# Side-chain swaps in a nanobody against a bacterial cupin

The target is a bacterial protein containing a type-2 cupin domain, and the sequence used may be only that domain.

Target: MELPKVNLKEVPVQHQKWGDGRYDRKRRHVSVALGNTREKRHPFDVEFTVIAPGHYNCPHHAHSRMSEFFIVVSGQGRVERNDDVFEIGPGDCFIQHSGTFHHILNTSETEELSFYIIADEVDGCELTINRP

Starting nanobody: QVQLVESGGGLVQAGGSLRLSCAASESSSSLYFEGWFRQAPGPEREFVATIIFKVGPTYYRNSVKGRFTISRDNAKNTVYLQMNNMKPEDTAVYYCAALALNPRGFFNFEDYWGQGTQVTVSS

Backbone model:
């Protein structure tokens, strides 16, 4: 069954808290709520992600095939992308092309950092982690 | 799918030691984190220890630092939790967990959990 729309409030929260909170995020799998399945795959995957104050999204890593497009909704953060470092805030958009090492930190001690992630749906993607 | 199999739980006296093992079924190229969580009677499962696969840094819950050690045998695709100087408050069901990139799935990152193993520390 295909739904015409979903509100984020209707999307189940997946809370992932690893490394004594060093990686603390809440994910809403928007594409799944809109009917993305193994049998009828969407061309891309969409999630809405909230990073706890002062914590990272993930270790410093790269995806071999998958690219990710980010749309920042609220909060403040810092992105390391290969040798580049830049601050992010509401309304900022950026892309992590496949093969790009990246690291995202919520730089606020009190406010959540939230963003949409849109990723292409590709098979055979591998993960490389080079540091925490 | 990643399948995780725990072993090594049981009863131990305060001050004693146990070692938990967790064998993973999947290729190491898809693993992001491996770790241990525990649940005592109460609403929430709490983080205990993690190892970041391939690079090897470890992180611990403050209350277990210096007593617990997480390690990995890459040849056996197995993660261990060595628990020393155990206290009654360590009593819980311990769950092995992994976060993995699914190279053929429709989600990019999925959580995988073992069935849990009971650890009981008698005073």
């Amino acid at each position: 069954m295909e739904l015409p729309k979903v509100n984020l409030k209707e999307v189940p929260v997946q809370h992932q808290k690893w490394g004594d909170g060093r990686y603390d995020r809440k994910r809403r799998h928007v594409s799944v709520a809109l009917g993305n399945t193994r049998e009828k795959r969407h061309p891309f995957d969409v999630e809405f992600t909230v990073i706890a104050p002062g914590h990272y999204n993930c270790p410093h890593h790269a995806h071999s095939r998958m690219s990710e497009f980010f749309i920042v909704v609220s909060g403040q953060g810092r992105v390391e992308r290969n040798d580049d470092v830049f601050e992010i805030g509401p309304g900022d958009c950026f892309i992590q092309h496949s093969g790009t090492f990246h690291h995202i930190l919520n730089t606020s001690e009190t406010e959540e950092l939230s963003f949409y992630i849109i990723a292409d749906e590709v098979d055979g993607c591998e993960l490389t982690i080079n540091r925490p | 799918q990643v399948q995780l199999v725990e072993s090594g739980g049981g009863l131990v006296q305060a001050g004693g030691s146990l070692r938990l093992s967790c064998a993973a079924s999947e290729s190491s190229s898809s693993l992001y984190f491996e770790g241990w969580f525990r649940q005592a009677p109460g609403p929430e499962r709490e983080f205990v220890a993690t190892i970041i696969f391939k690079v090897g840094p470890t992180y611990y819950r403050n209350s277990v630092k210096g007593r617990f050690t997480i390690s990995r045998d890459n040849a056996k695709n197995t993660v261990y939790l060595q628990m020393n100087n155990m206290k009654p408050e360590d009593t819980a069901v311990y769950y092995c967990a992994a976060l993995a990139l699914n190279p053929r799935g429709f989600f990019n990152f999925e959580d995988y959990w073992g069935q849990g193993t009971q650890v009981t520390v008698s005073s």

The site is largely made of strands and loops, with hydrophobic target residues (W18, Y23, P59, L127, I129, P132) beside polar ones (Q16, R27). Numbering is sequential along each chain, not by an antibody scheme. All structures and binding outcomes here are computer predictions, not measurements. Each variant is built on and compared with the template, the best design so far.

## 1. A97N

Binder A97, in CDR3, rests against target W18. The binder bearing A97N is predicted to stick worse than the template. No reliable pose emerges, perhaps because a larger, polar amide fits poorly beside the indole ring.

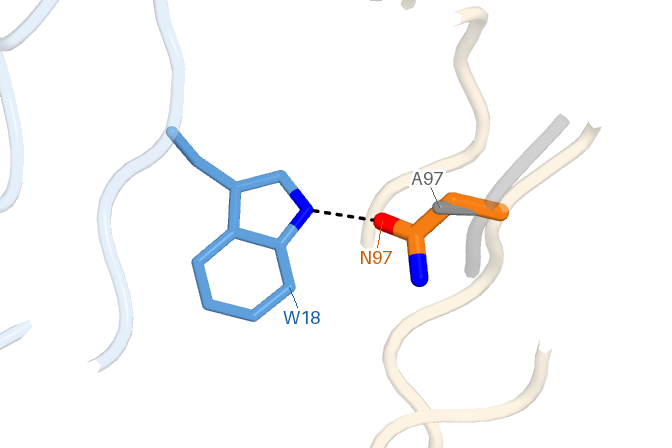
A97N beside target W18, with the old side chain gray, the new one orange and target residues blue. Only one of the repeated predictions is pictured each time, with dashes for its possible hydrogen bonds; the text goes by what most predictions agree on, which may be fewer bonds.

## 2. D111T

Binder D111, in CDR3, lies against target Q16 and hydrogen-bonds to it. There is reason to expect that D111T weakens binding. Placement becomes uncertain; uncharged threonine may fail to replace that bond in this setting.

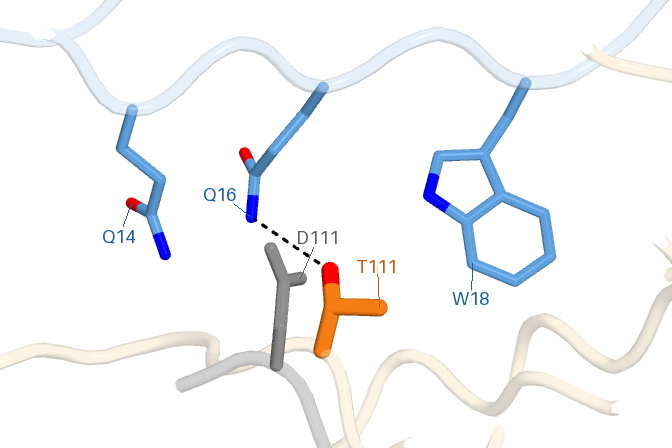
D111T with target Q14, Q16 and W18.

## 3. F53G

Binder F53, in CDR2, only grazes target I129. Upon F53G, the complex is predicted to form less readily. The binder finds no settled position. So small a contact hardly explains this, though glycine may loosen the loop.

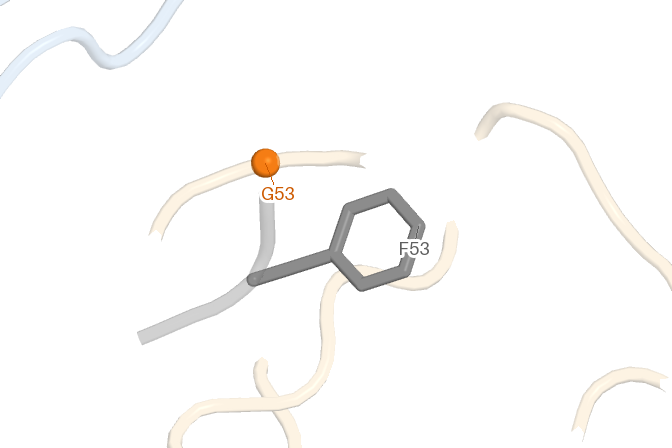
F53G, with no target residue near enough to draw.

## 4. S29N, L101F, N102R, F106Y

Binder S29 (CDR1) brushes target L127. In CDR3, L101 leans on L127, N102 skims R38 and F106 meets N36. For these swaps, the model expects binding to fall. Docking is unreliable. Arginine near target R38 might be repelled, but no swap is isolated.

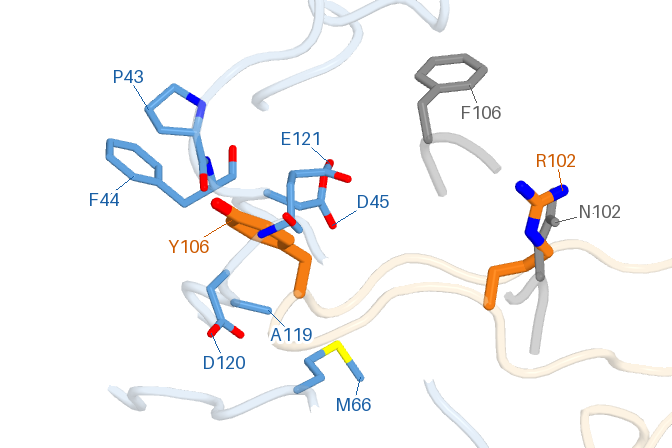
F106Y and N102R laid onto the template's pose, with target residues including F44, D45 and E121.

## 5. F33Y, K54L, R104H, F109R

Binder F33 (CDR1) nestles against target W18, Y23 and P59, while K54 (CDR2) has no lasting contact. In CDR3, R104 grazes target R38 and D123, and F109 forms a backbone hydrogen bond with R27. This form is predicted to perform worse than the template. Its pose is unresolved, and any of the swaps could be responsible.

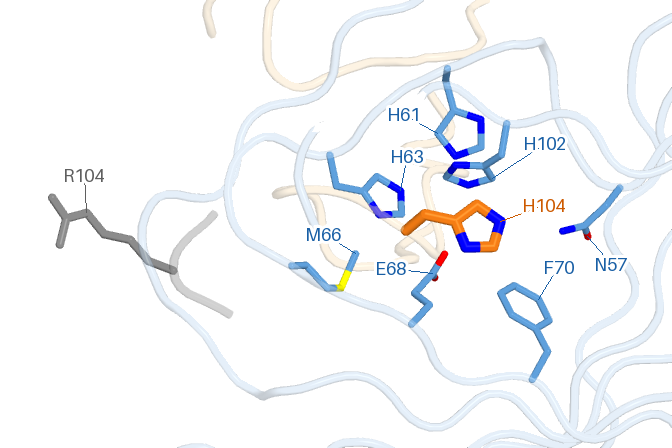
R104H laid onto the template's pose, with target residues including H61, H63 and E68.

## 6. L31I, F106M, F107Y, D111S

Binder L31 (CDR1) and F107 (CDR3) make no consistent contact, F106 meets target N36, and D111 bonds to Q16. The binder bearing these swaps is expected to stick less well. No dependable complex results. Losing aspartate may contribute, as in variant 2.

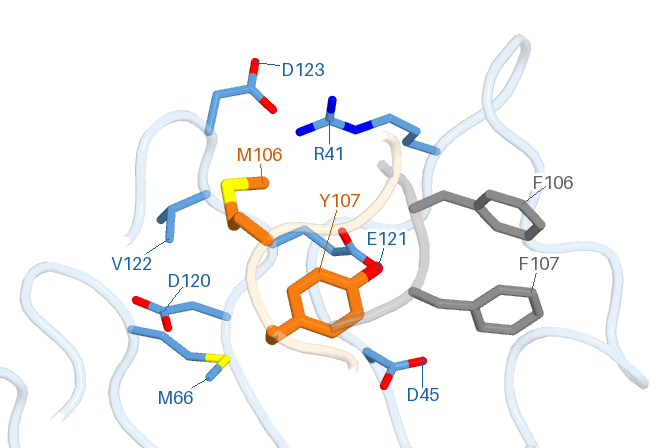
F107Y and F106M laid onto the template's pose, with target residues including R41, D45 and E121.

## 7. L31M, L101R

Binder L31 has no regular partner, and L101 leans on target L127. There is reason to expect weaker binding from this pair. The model cannot place the variant firmly. Trading a hydrophobic contact for a charge may be costly in this template.

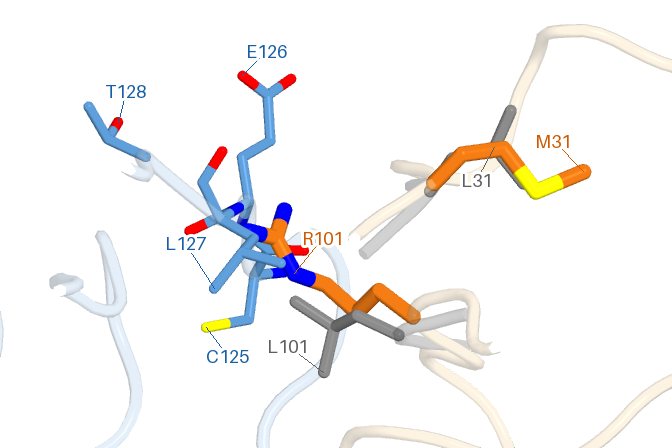
L101R and L31M laid onto the template's pose, with target C125 to T128.

## 8. L31F, Y32I, T50V, I52L

In CDR1, binder L31 has no regular partner, while Y32 covers target P59, L127 and I129. In CDR2, T50 meets W18, and I52 meets I129 and P132. Upon these swaps, the complex is predicted to form less readily. No clear pose remains, possibly because several packing residues change together.

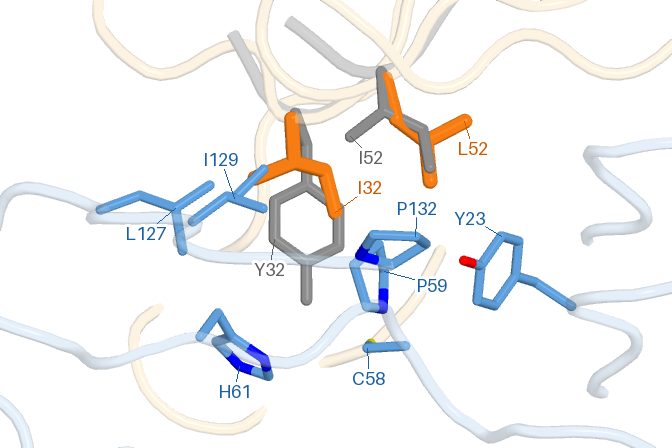
Y32I and I52L laid onto the template's pose, with target residues including P59, L127, I129 and P132.

## 9. G56P, L101R

Binder G56, in CDR2, makes no lasting contact, and L101 leans on target L127. The model expects binding to fall. Placement is again doubtful. L101R is shared with variant 7, but neither variant tests it alone.

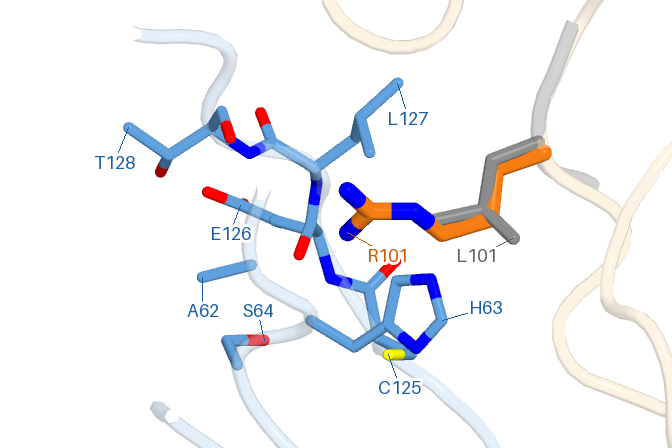
L101R laid onto the template's pose, with target residues including H63, C125 and L127.

## 10. E34A, L101R, P103Y, D111T

Binder E34 (CDR1) brushes target W18, and P103 (CDR3) skims V122 to C125. L101 leans on L127, and D111 bonds to Q16. This form is predicted to perform better than the template and replaces it, carrying all four swaps forward.

Binder R101 now hydrogen-bonds to the backbone of target C125, and Y103 lies against R38. A34 still only brushes W18, while T111 lightly touches Q14, Q16 and W18. Since L101R and D111T both appeared in poorer variants, context seems to matter. Removing acidic groups near the indole may help, as may the new CDR3 contacts, but the credit cannot be divided.

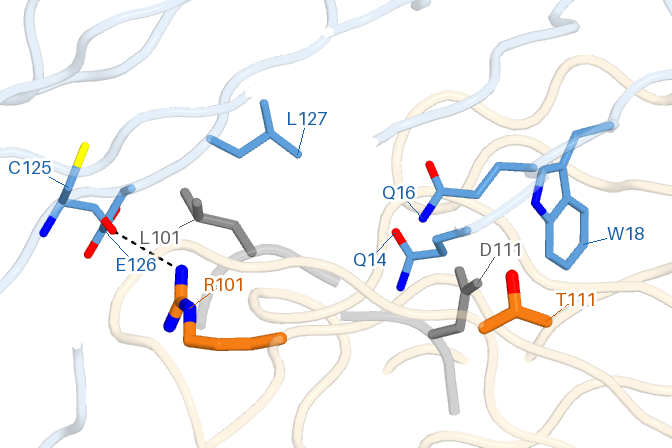
D111T and L101R with target Q14, Q16, W18 and C125 to L127.

## 11. Y32W, T50E, Y59Q, N108D

In the new template, binder Y32 covers target C58, P59, H61, L127 and I129, hydrogen-bonding to H61. T50 meets W18 and G19, Y59 (CDR2) meets G19 and R22, and N108 (CDR3) bonds to H29. The binder bearing these swaps is predicted to stick worse.

Binder W32 keeps the packing but loses the H61 bond, and Q59 merely grazes target R22. D108 trades its H29 bond for a salt bridge to R27, but approaches the like-charged target E47. Binder E50 gains a bond to the G19 backbone and T111 one to W18, while V55 reaches N130. The losses and repulsion apparently outweigh these gains.

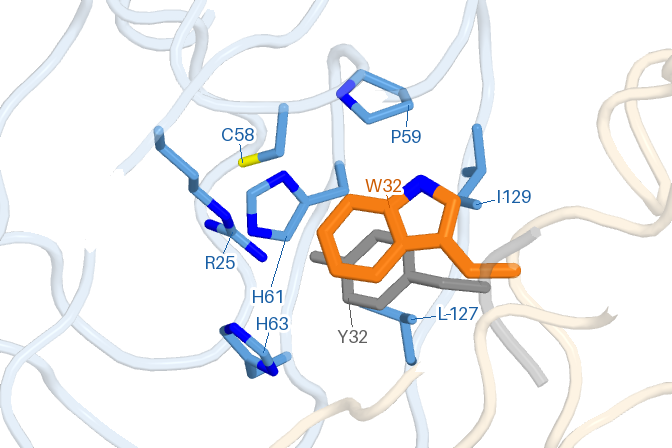
Y32W with target residues including P59, H61, L127 and I129.

## 12. F33S

Binder F33 sits against target W18, Y23 and P59. There is reason to expect that F33S makes binding much weaker. No credible pose survives. Small, polar serine probably leaves a gap in this cluster of rings.

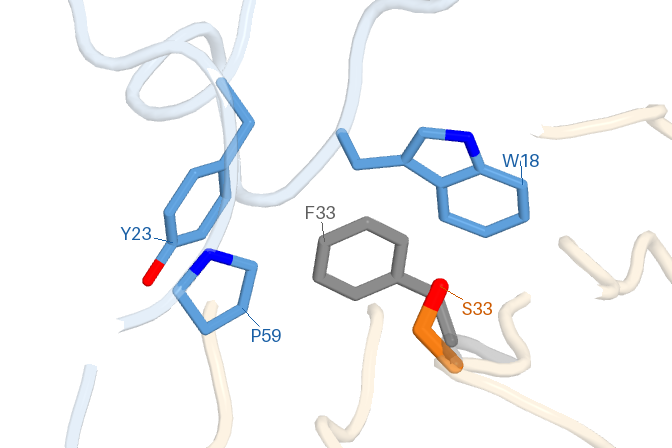
F33S laid onto the template's pose, with target W18, Y23 and P59.

## 13. S30G, L31M

Neither binder S30 nor L31, both in CDR1, touches the target consistently. Upon these swaps, the complex is predicted to form more readily, and both enter the template. G30 and M31 now brush target L127, and M31 also reaches I129. Binder V55 gains contact with N130, and A97 again rests on W18. More flexible residues may let CDR1 settle closer, though neither swap is isolated.

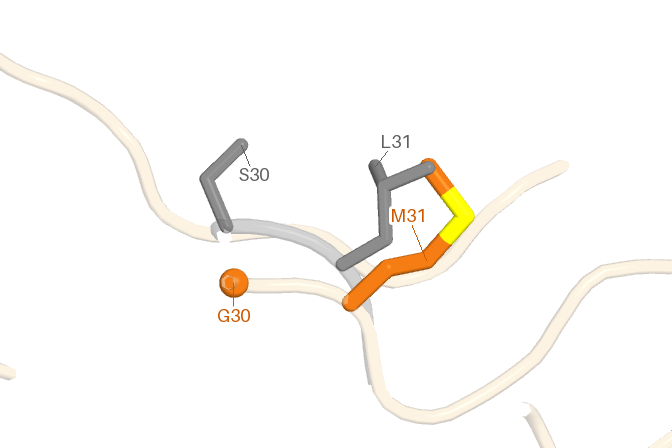
L31M and S30G, with no target residue near enough to draw.

## 14. G30I, F33N

Binder G30 brushes target L127, and F33 sits against W18, Y23 and P59. The model expects binding to fall steeply. It finds no trustworthy arrangement. Loss of the ring is the likely cause, given F33S, although a bulky residue at position 30 may add to it.

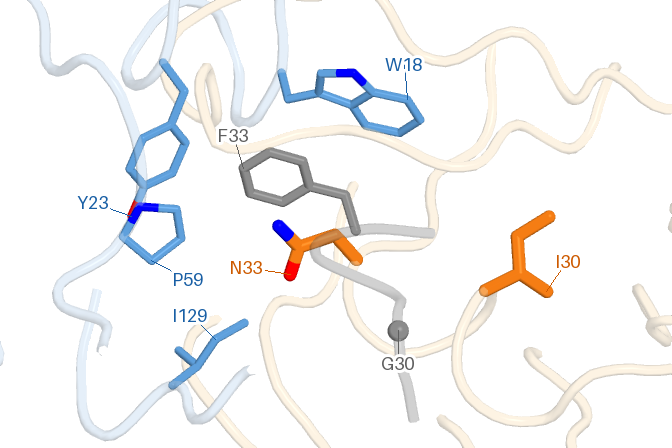
F33N and G30I laid onto the template's pose, with target W18, Y23, P59 and I129.

## 15. G56P

Binder G56 still has no regular target partner. The G56P form is predicted to perform far better and becomes the template. P56 only grazes target P132. Elsewhere, binder F107 gains contact with V32, while F47 loses G19 and N108 no longer lies against H29.

These shifts hardly explain so large a gain. Proline may stiffen CDR2 in a favorable shape, although it brought no overall gain alongside L101R in variant 9, on the starting template.

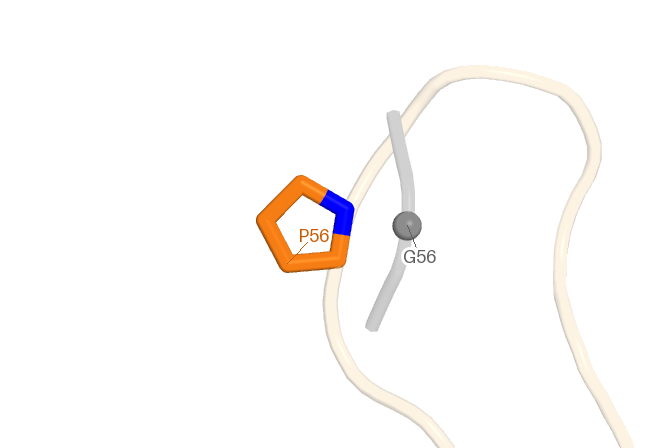
G56P, with no target residue near enough to draw.

## 16. R104E, E110H

In CDR3, binder R104 lies near the like-charged target R38, and E110 hydrogen-bonds to Q14. The binder bearing these swaps is predicted to stick far worse. Its position becomes indeterminate. Charge reversal might relieve the repulsion, but losing the Q14 bond or disturbing the loop could cost more.

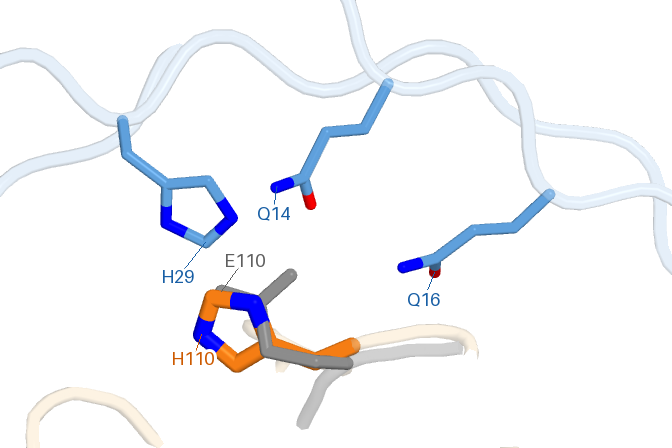
E110H laid onto the template's pose, with target Q14, Q16 and H29.

## 17. I52L, Y59F

Binder I52 lies against target Y23, I129 and P132, and Y59 against G19 and R22. There is reason to expect that this pair weakens binding. L52 keeps P132 but exchanges Y23 and I129 for P59, and binder V55 loses N130. F59 keeps its partners and adds Y23. Leucine's different branching may displace CDR2, though the missing hydroxyl could also matter.

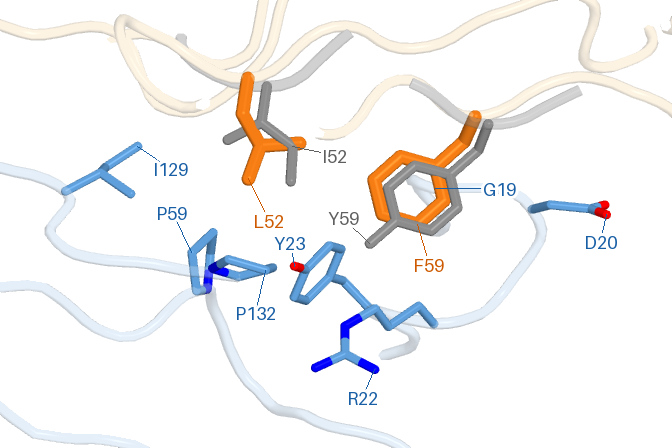
Y59F and I52L with target residues including G19, R22, Y23, I129 and P132.

## The final design and what the target favors

Variant 15 is the best overall, with a confidently modelled interface and far better predicted binding than the start. It carries S30G, L31M, E34A, G56P, L101R, P103Y and D111T.

Final nanobody: QVQLVESGGGLVQAGGSLRLSCAASESSSGMYFAGWFRQAPGPEREFVATIIFKVPPTYYRNSVKGRFTISRDNAKNTVYLQMNNMKPEDTAVYYCAALARNYRGFFNFETYWGQGTQVTVSS

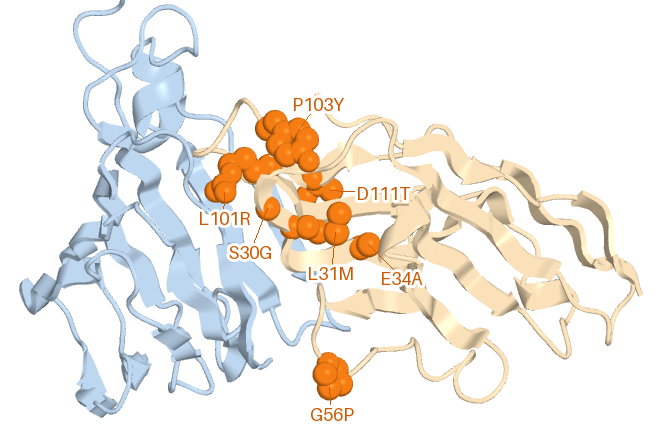
The final complex, with the target pale blue, the binder pale orange and side chains that differ from the start as orange spheres.

The predictions favor hydrophobic cover around target W18, supplied by binder F33, F37, A97 and L99, with T50 alongside. The evidence is clearest for a ring at 33 and a small, nonpolar residue at 97. They also favor keeping F53 and placing proline at 56, perhaps for loop shape.

Less certainly, because these positions changed in groups, they favor tyrosine at 32 to cover target P59, L127 and I129 while bonding to H61, isoleucine at 52 against I129 and P132, and tyrosine at 59 against G19 and R22. Hydrogen bonds from binder R101 to target C125, F109 to R27 and E110 to Q14 complete the modelled interface.

The predictions argue against small polar residues at 33, asparagine at 97 and glycine at 53, and against assuming that a swap behaves alike in every template.